# Nanobody variants against RsfS

The target is the bacterial ribosomal silencing factor RsfS.

Target sequence: MATRETVIRCALLAREKKGQDVRALDVRELAGFTDYFVLCSGSSDRQVAALAEHIEVTLKKELGVRPIGIEGLRDGRWALIDYGDFVVHVFLSSVREFYNFDRLWGAASEVPLPAE

Starting nanobody, numbered sequentially along the chain: EVQLVESGGGLVQAGGSLRLFCAASGFTSDSYYTSWLRQAPGKRREWVALIISDRFKFYADSVKDRFTISRDNAKNTVSLQMNSLKPEDTAIYFCARWEVDSSSPSGDPYEYWGQGTQVTVSS

Here is the predicted structure of the unmutated complex.
């Protein structure tokens, strides 16, 4: 499966688990270390952990896609799942706002997601 | 007994460079995200740079491409290389850490703070 299709699937998994502010960004010309971001937020540390686990387990089970690293999973404030060609950011909403993270990537093209 | 100590601040002319260091002691693990923040007189504290790992480093727009955060886990230090300094960069610079292995994280992202180091950029 192509990376862009996997990124879209990842964003849909975040929506399925009731993630907030779900976005997929093409950061190839901005980040230098990956091609895509998937962003989503939870309203609690437990929801952040649940979102991150749902994504990781389902991508592995359905597509055989495994991360090369995971940061901050137990913390529940900012979980980062590194897949190499894309990176998943699962934020507690207040942390995403604190860093103004979305603005840092304002020049990135958005990857269109299917309508809900 | 847990302590963060900043150093490397000082007076520098615009266009110059400084390197700040954050030395940590009393921590028992490497499971922390570390940030630099700054506060200018009369302004709110603002986030400057964050290091999650050697692969994941993030910067505020105002400092992107001028500042570089790095860490040395063997020396338990995080540094901030500041190039092309501007008078607007004048502030007290703090390092702060949040613990990512905590089973009950606070709502505030940073549990540990240094006392700060003054950076003054003259024109």
């Amino acid at each position: 499966m192509a990376t862009r299709e996997t990124v879209i699937r990842c964003a849909l998994l975040a929506r399925e688990k009731k993630g907030q502010d779900v976005r997929a960004l093409d950061v190839r010309e901005l980040a230098g270390f990956t091609d895509y971001f998937v962003l989503c937020s939870g309203s609690s540390d437990r929801q952040v952990a649940a979102l991150a686990e749902h994504i990781e387990v389902t991508l592995k089970k359905e597509l055989g896609v495994r991360p090369i690293g995971i940061e901050g999973l137990r913390d529940g404030r900012w979980a980062l799942i590194d897949y190499g060609d894309f990176v998943v950011h699962v934020f507690l909403s207040s942390v995403r706002e604190f860093y103004n993270f979305d603005r840092l990537w304002g020049a990135a093209s958005e990857v269109p997601l299917p309508a809900e | 007994e847990v302590q963060l100590v900043e150093s490397g601040g000082g007076l520098v002319q615009a266009g110059g460079s400084l390197r700040l260091f954050c030395a940590a002691s009393g921590f028992t693990s490497d499971s922390y995200y570390t940030s630099w923040l700054r506060q200018a007189p009369g302004k709110r504290r603002e986030w400057v740079a964050l290091i999650i790992s050697d692969r994941f480093k993030f910067y505020a727009d105002s400092v992107k491409d001028r500042f570089t955060i790095s860490r040395d886990n063997a020396k338990n230090t995080v540094s901030l290389q500041m190039n092309s300094l501007k008078p607007e960069d004048t502030a007290i610079y703090f390092c702060a850490r949040w613990e990512v292995d905590s089973s009950s994280p606070s709502g505030d992202p940073y549990e540990y703070w240094g006392q700060g180091t003054q950076v003054t950029v003259s024109s």

All structures and binding effects described here are computed, and none is measured.

1. What does R55T/F56I, in the binder's CDR2, do to the starting design? Predicted binding is much weaker. Binder Arg55 forms a salt bridge with target Asp82 and hydrogen bonds to the target backbone at Phe33 and Gly84, while binder Phe56 rests against target Phe33, Leu80, Asp82 and Val87. The variant cannot be placed reliably, so its contacts are unknown, but losing both charge and ring plausibly removes an anchor.

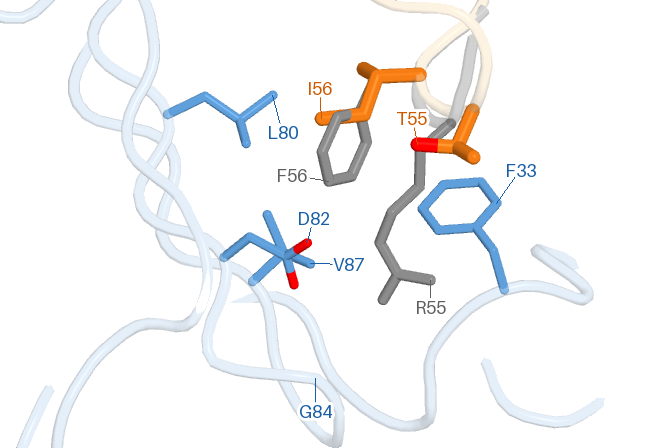
F56I/R55T laid onto the starting pose, with old side chains gray, new ones orange, and target Phe33, Leu80, Asp82, Gly84 and Val87 blue. These views use one predicted model apiece and draw its polar contacts as dashes; a bond that most other predictions lack is treated as absent in the text.

2. How does Y33W/L50V compare with the starting design? The predicted effect is positive, and this becomes the working design. In CDR1, Trp33 gives up the tyrosine's hydrogen bonds to the target backbone but spreads across target Glu71, Gly72, Trp78 and Leu80. In CDR2, Val50 leaves target Trp78 and only grazes Tyr99. The broader ring may outweigh that loss, though the edits are not tested separately.

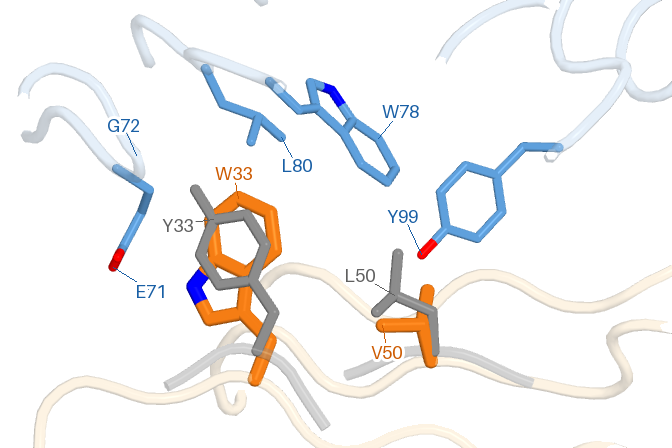
Y33W/L50V beside target Glu71, Gly72, Trp78, Leu80 and Tyr99.

3. What follows from W33Q/V50L? Predicted binding is weaker, so the working design stands. Binder Leu50 regains target Trp78 and Tyr99, but Gln33 replaces the tryptophan's broad contact with a hydrogen bond to target Tyr99. A flexible polar side chain seems a poor substitute for the ring.

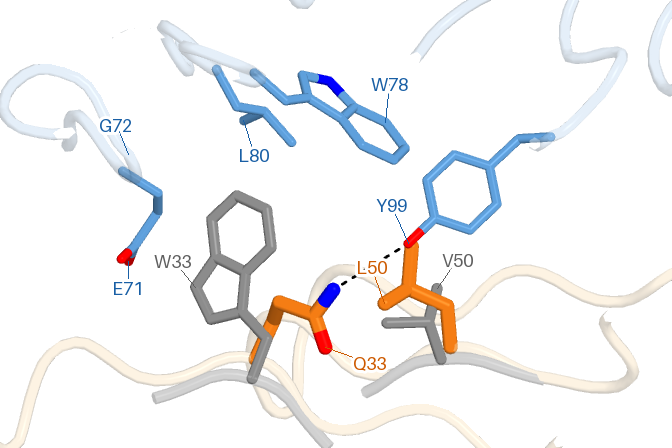
W33Q/V50L beside target Glu71, Gly72, Trp78 and Tyr99.

4. How does W98R/E111D, in CDR3, fare? Predicted binding is stronger, and both edits are carried forward. Binder Arg98 loses the tryptophan's contacts with target Val95 and Tyr99, but forms a salt bridge with Asp75 and hydrogen bonds to the backbone of Gly72 and Trp78. These probably compensate for the like charge of target Arg77 nearby. Binder Asp111 keeps the glutamate's salt bridge to Arg77, and its share of the gain is unknown.

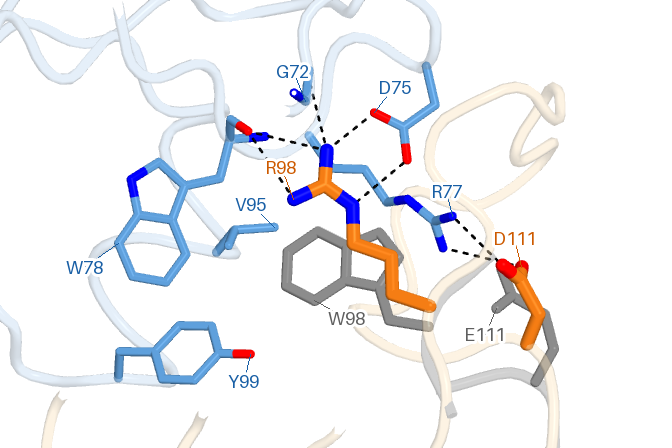
W98R/E111D among target Gly72, Asp75, Arg77 and Trp78.

5. What is the effect of S35W/F56T? The predicted effect is strongly negative. Binder Ser35, in CDR1, hardly reaches the target, whereas Trp35 presses against target Trp78 and Tyr99, and binder Tyr110 loses its hydrogen bond to the latter. Binder Thr56 keeps target Phe33 and Leu80 but drops Asp82 and Val87. Crowding at one site, thinner coverage at the other, or both could be responsible.

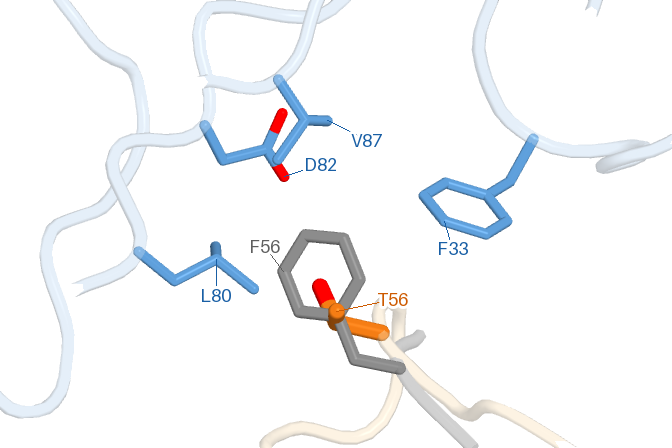
F56T with target Phe33, Leu80, Asp82 and Val87.

6. What happens with S102P/P109A in CDR3? Predicted binding becomes far weaker. Binder Pro102 meets target Asp75, which the serine only brushes, and Ala109 retains the proline's contact with target Phe98. However, binder Val100 loses its backbone hydrogen bond with Asp75. Proline restricts the backbone, so the loop's shape may change, but the contacts alone hardly explain so large a drop.

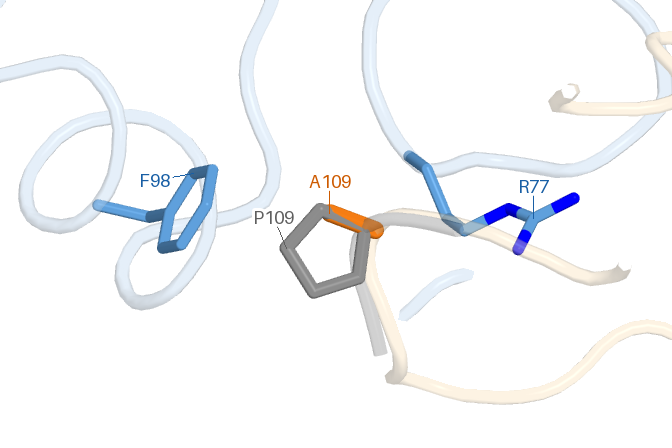
P109A with target Arg77 and Phe98.

7. What does V50L/E99D/V100T bring? Its predicted effect is positive, making it the working design. Binder Leu50 reaches target Tyr99 as well as Trp78. In CDR3, Asp99 and Thr100 preserve the backbone hydrogen bonds to target Arg77 and Asp75, respectively, and binder Pro105 now lies against both residues. Fuller packing is a plausible cause, though no single edit can take the credit.

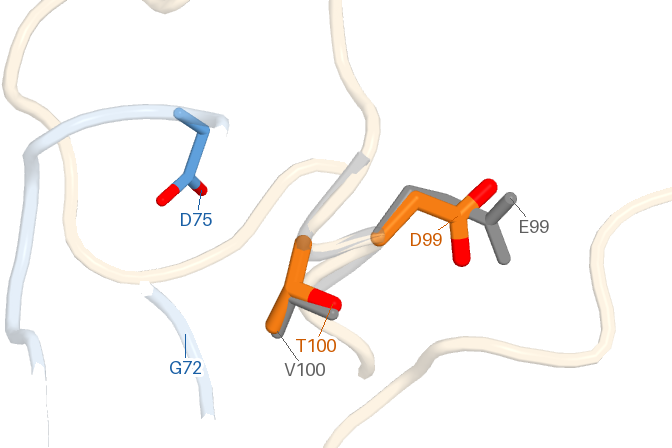
V100T/E99D near target Gly72 and Asp75.

8. How does the working design respond to F58L/R98K? Predicted binding is much weaker. Binder Phe58, in CDR2, sits among target Phe33, Trp78, Phe101 and Trp105; leucine loses the first two and picks up Leu104. Binder Lys98 keeps the salt bridge to target Asp75 but lacks arginine's hydrogen bonds to the target backbone. Preserving hydrophobicity and charge is apparently not enough for this pair.

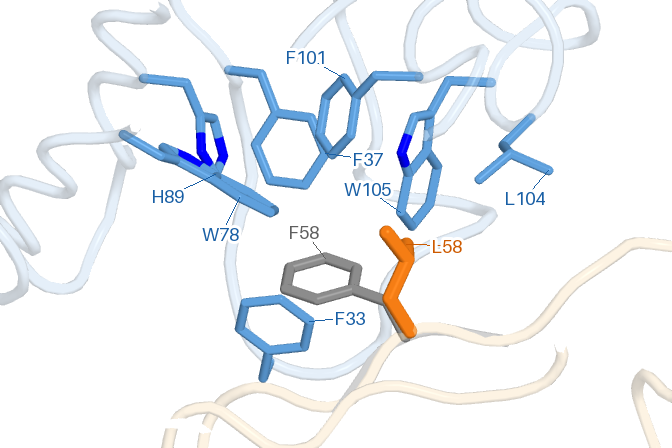
F58L among target Phe33, Trp78, Phe101, Leu104 and Trp105.

9. What about F58M/R98N at the same positions? The predicted effect is large and negative. Binder Met58 touches target Trp78, Tyr99, Phe101 and Leu104 but misses Phe33 and Trp105. Short, neutral Asn98 scarcely reaches target Asp75 and Arg77, forfeiting the salt bridge and backbone hydrogen bonds. Either loss could account for the result.

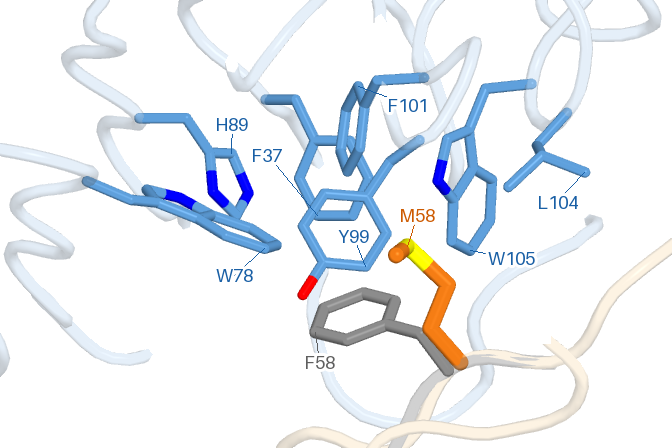
F58M among target Trp78, Tyr99, Phe101, Leu104 and Trp105.

10. How does W33Y/R98W/T100V, a return to starting residues, compare? It leaves predicted binding far weaker. Binder Tyr33 takes over the hydrogen bonds to the backbone of target Gly72 and Trp78 but packs less widely. Binder Trp98 regains target Val95 and Tyr99, with only a hydrogen bond replacing the Asp75 salt bridge, and binder Val100 lacks the backbone bond to Asp75. This suggests that Trp33 and Arg98 suit the patch as a pair.

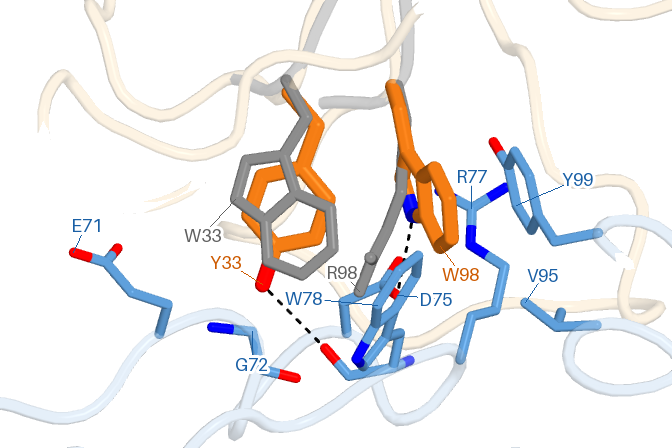
R98W/W33Y with target Glu71, Gly72, Asp75, Arg77 and Trp78.

11. What comes of W33L/F58Y/T100V? The predicted effect is strongly negative. The binder shifts, and its Leu33 holds only target Trp78, losing Glu71 and Gly72. Binder Arg98 and Val100 lack the hydrogen bonds those positions make to the target backbone in the working design. Binder Tyr58 keeps its aromatic neighbours and adds a hydrogen bond to target His89, which apparently cannot offset these losses.

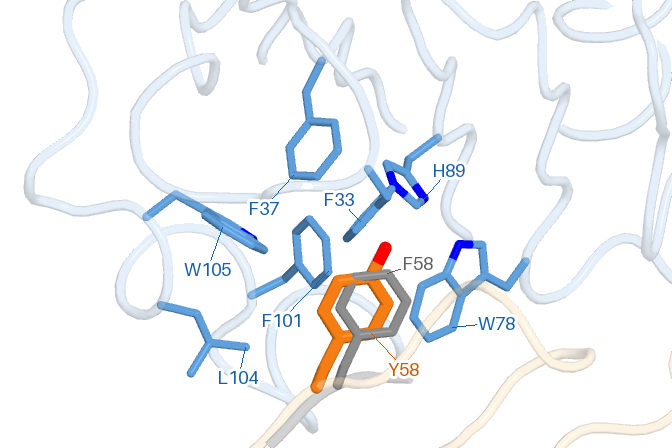
F58Y among target Phe33, Trp78, His89, Phe101 and Trp105.

12. What does I52E/F56S do in CDR2? Predicted binding is much weaker. Binder Ile52 lies against target Glu71 and Trp78, so a glutamate there could be repelled by Glu71, while serine offers little to the hydrophobic patch beneath binder Phe56. Both explanations are tentative, because the variant has no dependable modelled position.

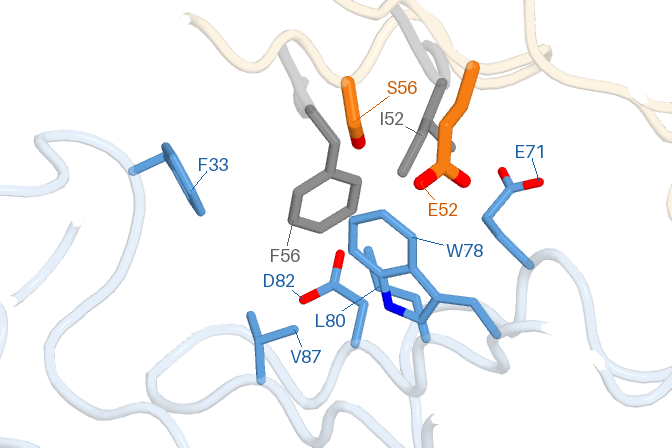
I52E/F56S laid onto the working design's pose, with target Phe33, Glu71, Trp78 and Leu80.

13. How does I52Y/D101N turn out? A large negative effect is predicted. Binder Tyr52 hydrogen bonds to target Glu71 but leaves Trp78. Binder Trp33 also loses target Glu71 and Gly72, and binder Arg98 its bond to Gly72. In CDR3, Asn101 only skims target Arg74, as the aspartate does. The bulkier residue at 52 may be displacing its neighbours.

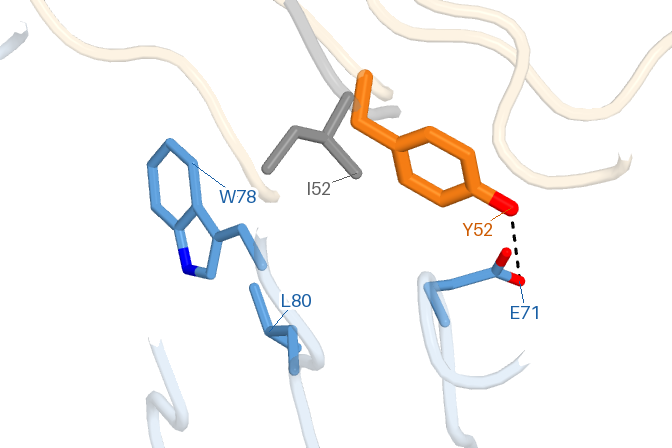
I52Y beside target Glu71, Trp78 and Leu80.

14. What is the result of F56L/P109I? Predicted binding is about the same, and the working design stays. Binder Leu56 keeps target Phe33 and Leu80 but loses Asp82 and Val87. Binder Ile109 extends from target Phe98 to Val95 and Tyr99, and its backbone hydrogen bonds to Arg77. Gains and losses may cancel, or each edit may matter little.

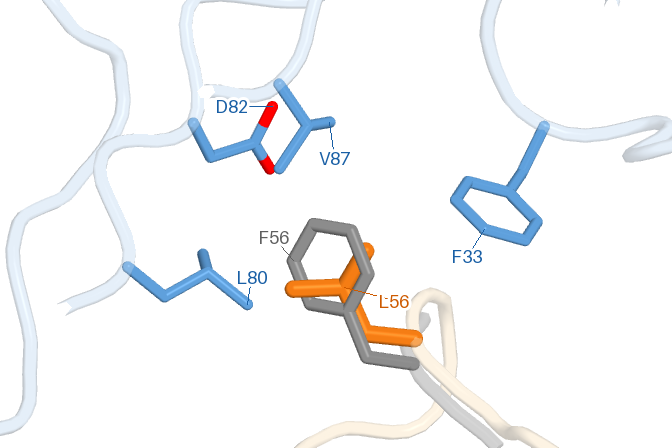
F56L with target Phe33, Leu80, Asp82 and Val87.

15. How does F56H/Y110L fare? The predicted effect is roughly neutral, and neither edit is kept. Binder His56 covers the same target residues as phenylalanine and adds a hydrogen bond to Asp82. In CDR3, Leu110 stays against target Phe98 but cannot hydrogen bond to Tyr99. A more polar ring thus seems tolerable at 56, at least in this pairing.

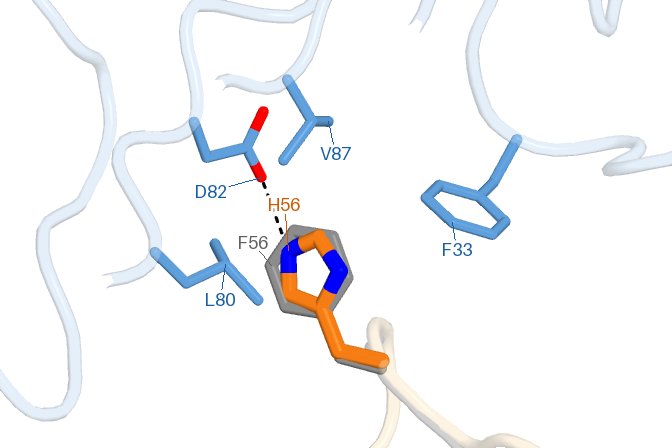
F56H with target Phe33, Leu80, Asp82 and Val87.

16. What happens with W33L/S35V in CDR1? Predicted binding is far weaker. Binder Leu33 retains only target Trp78, and Val35 makes no lasting contact. As in the earlier Leu33 variant, binder Arg98 loses its bonds to the backbone of target Gly72 and Trp78, suggesting that the tryptophan helps hold the arginine in place.

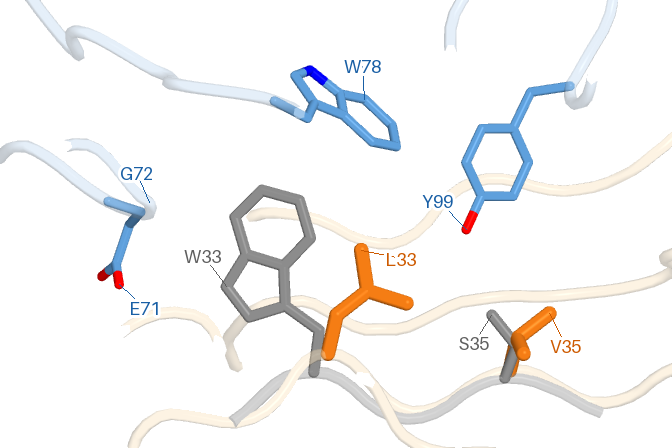
W33L/S35V beside target Glu71, Gly72, Trp78 and Tyr99.

17. What does S35M/R55K change? Predicted binding is essentially unchanged, so the working design remains. Binder Lys55 keeps the salt bridge to target Asp82 without arginine's backbone hydrogen bonds. Binder Met35 reaches target Phe98 and Tyr99, while binder Tyr110 loses its bond to Tyr99. Positive charge may be the main requirement at 55.

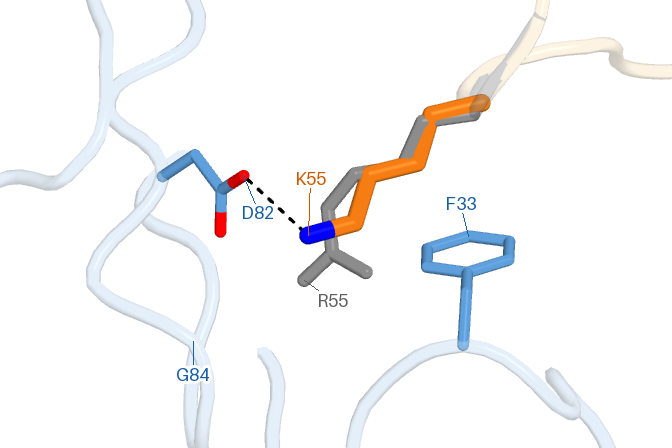
R55K near target Phe33, Asp82 and Gly84.

18. How does R55N/D99Q compare? Its predicted effect is strongly negative. No trustworthy placement emerges, so only the old contacts offer clues. Binder Asp99 meets target Arg77 through its backbone, which glutamine could also do, whereas neutral Asn55 cannot form the salt bridge to target Asp82. That makes the edit at 55 the likelier cause, though it is not isolated.

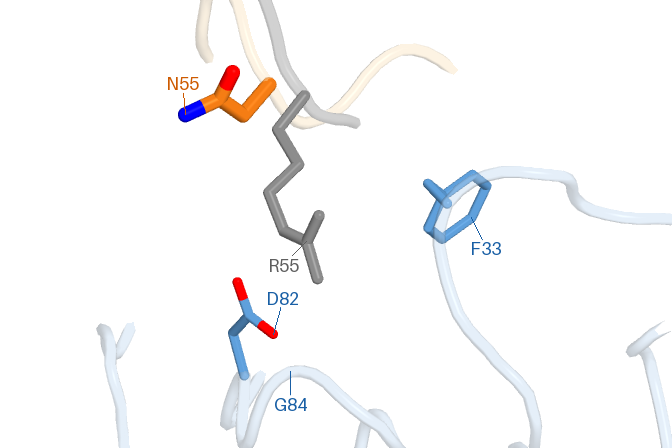
R55N near target Phe33, Asp82 and Gly84.

The best design overall is variant 7, which differs from the start by Y33W/W98R/E99D/V100T/E111D, with position 50 back to leucine. Its predicted binding is much stronger than the starting design's, and its interface is modelled with confidence.

Final sequence: EVQLVESGGGLVQAGGSLRLFCAASGFTSDSYWTSWLRQAPGKRREWVALIISDRFKFYADSVKDRFTISRDNAKNTVSLQMNSLKPEDTAIYFCARRDTDSSSPSGDPYDYWGQGTQVTVSS

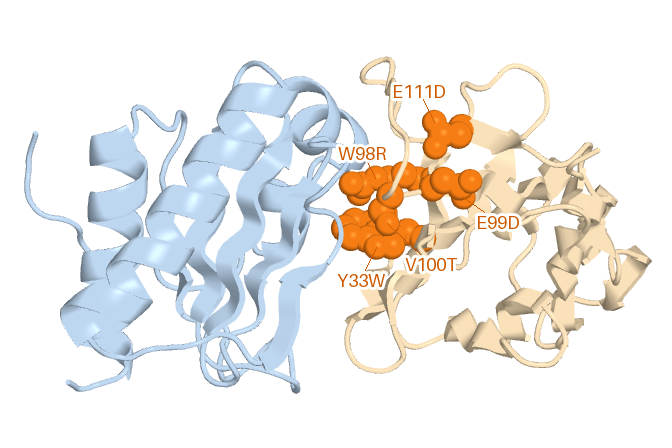
The whole final complex, with the target pale blue, the binder pale orange and side chains that differ from the start as orange spheres.

The predictions favor a binder that surrounds target Trp78 with Trp33, Leu50, Ile52 and Phe58, while framework Trp47 covers target Phe98, Tyr99 and Leu104. At binder position 98 they favor arginine, which reaches both target Asp75 and the nearby backbone. The rest of CDR3 supplies backbone hydrogen bonds to target Asp75 and Arg77, plus an acidic residue at 111 to pair with Arg77. Near target Asp82, they favor a positive charge at binder position 55 and a ring at 56, although leucine there is tolerated alongside Ile109.

They disfavor small or non-aromatic residues at binder position 33, tryptophan at 35, acidic or bulky residues at 52, neutral ones at 55, small polar ones at 56, loss of the ring at 58, and relocating a CDR3 proline. Every variant combines edits, so these preferences for individual positions remain inferences.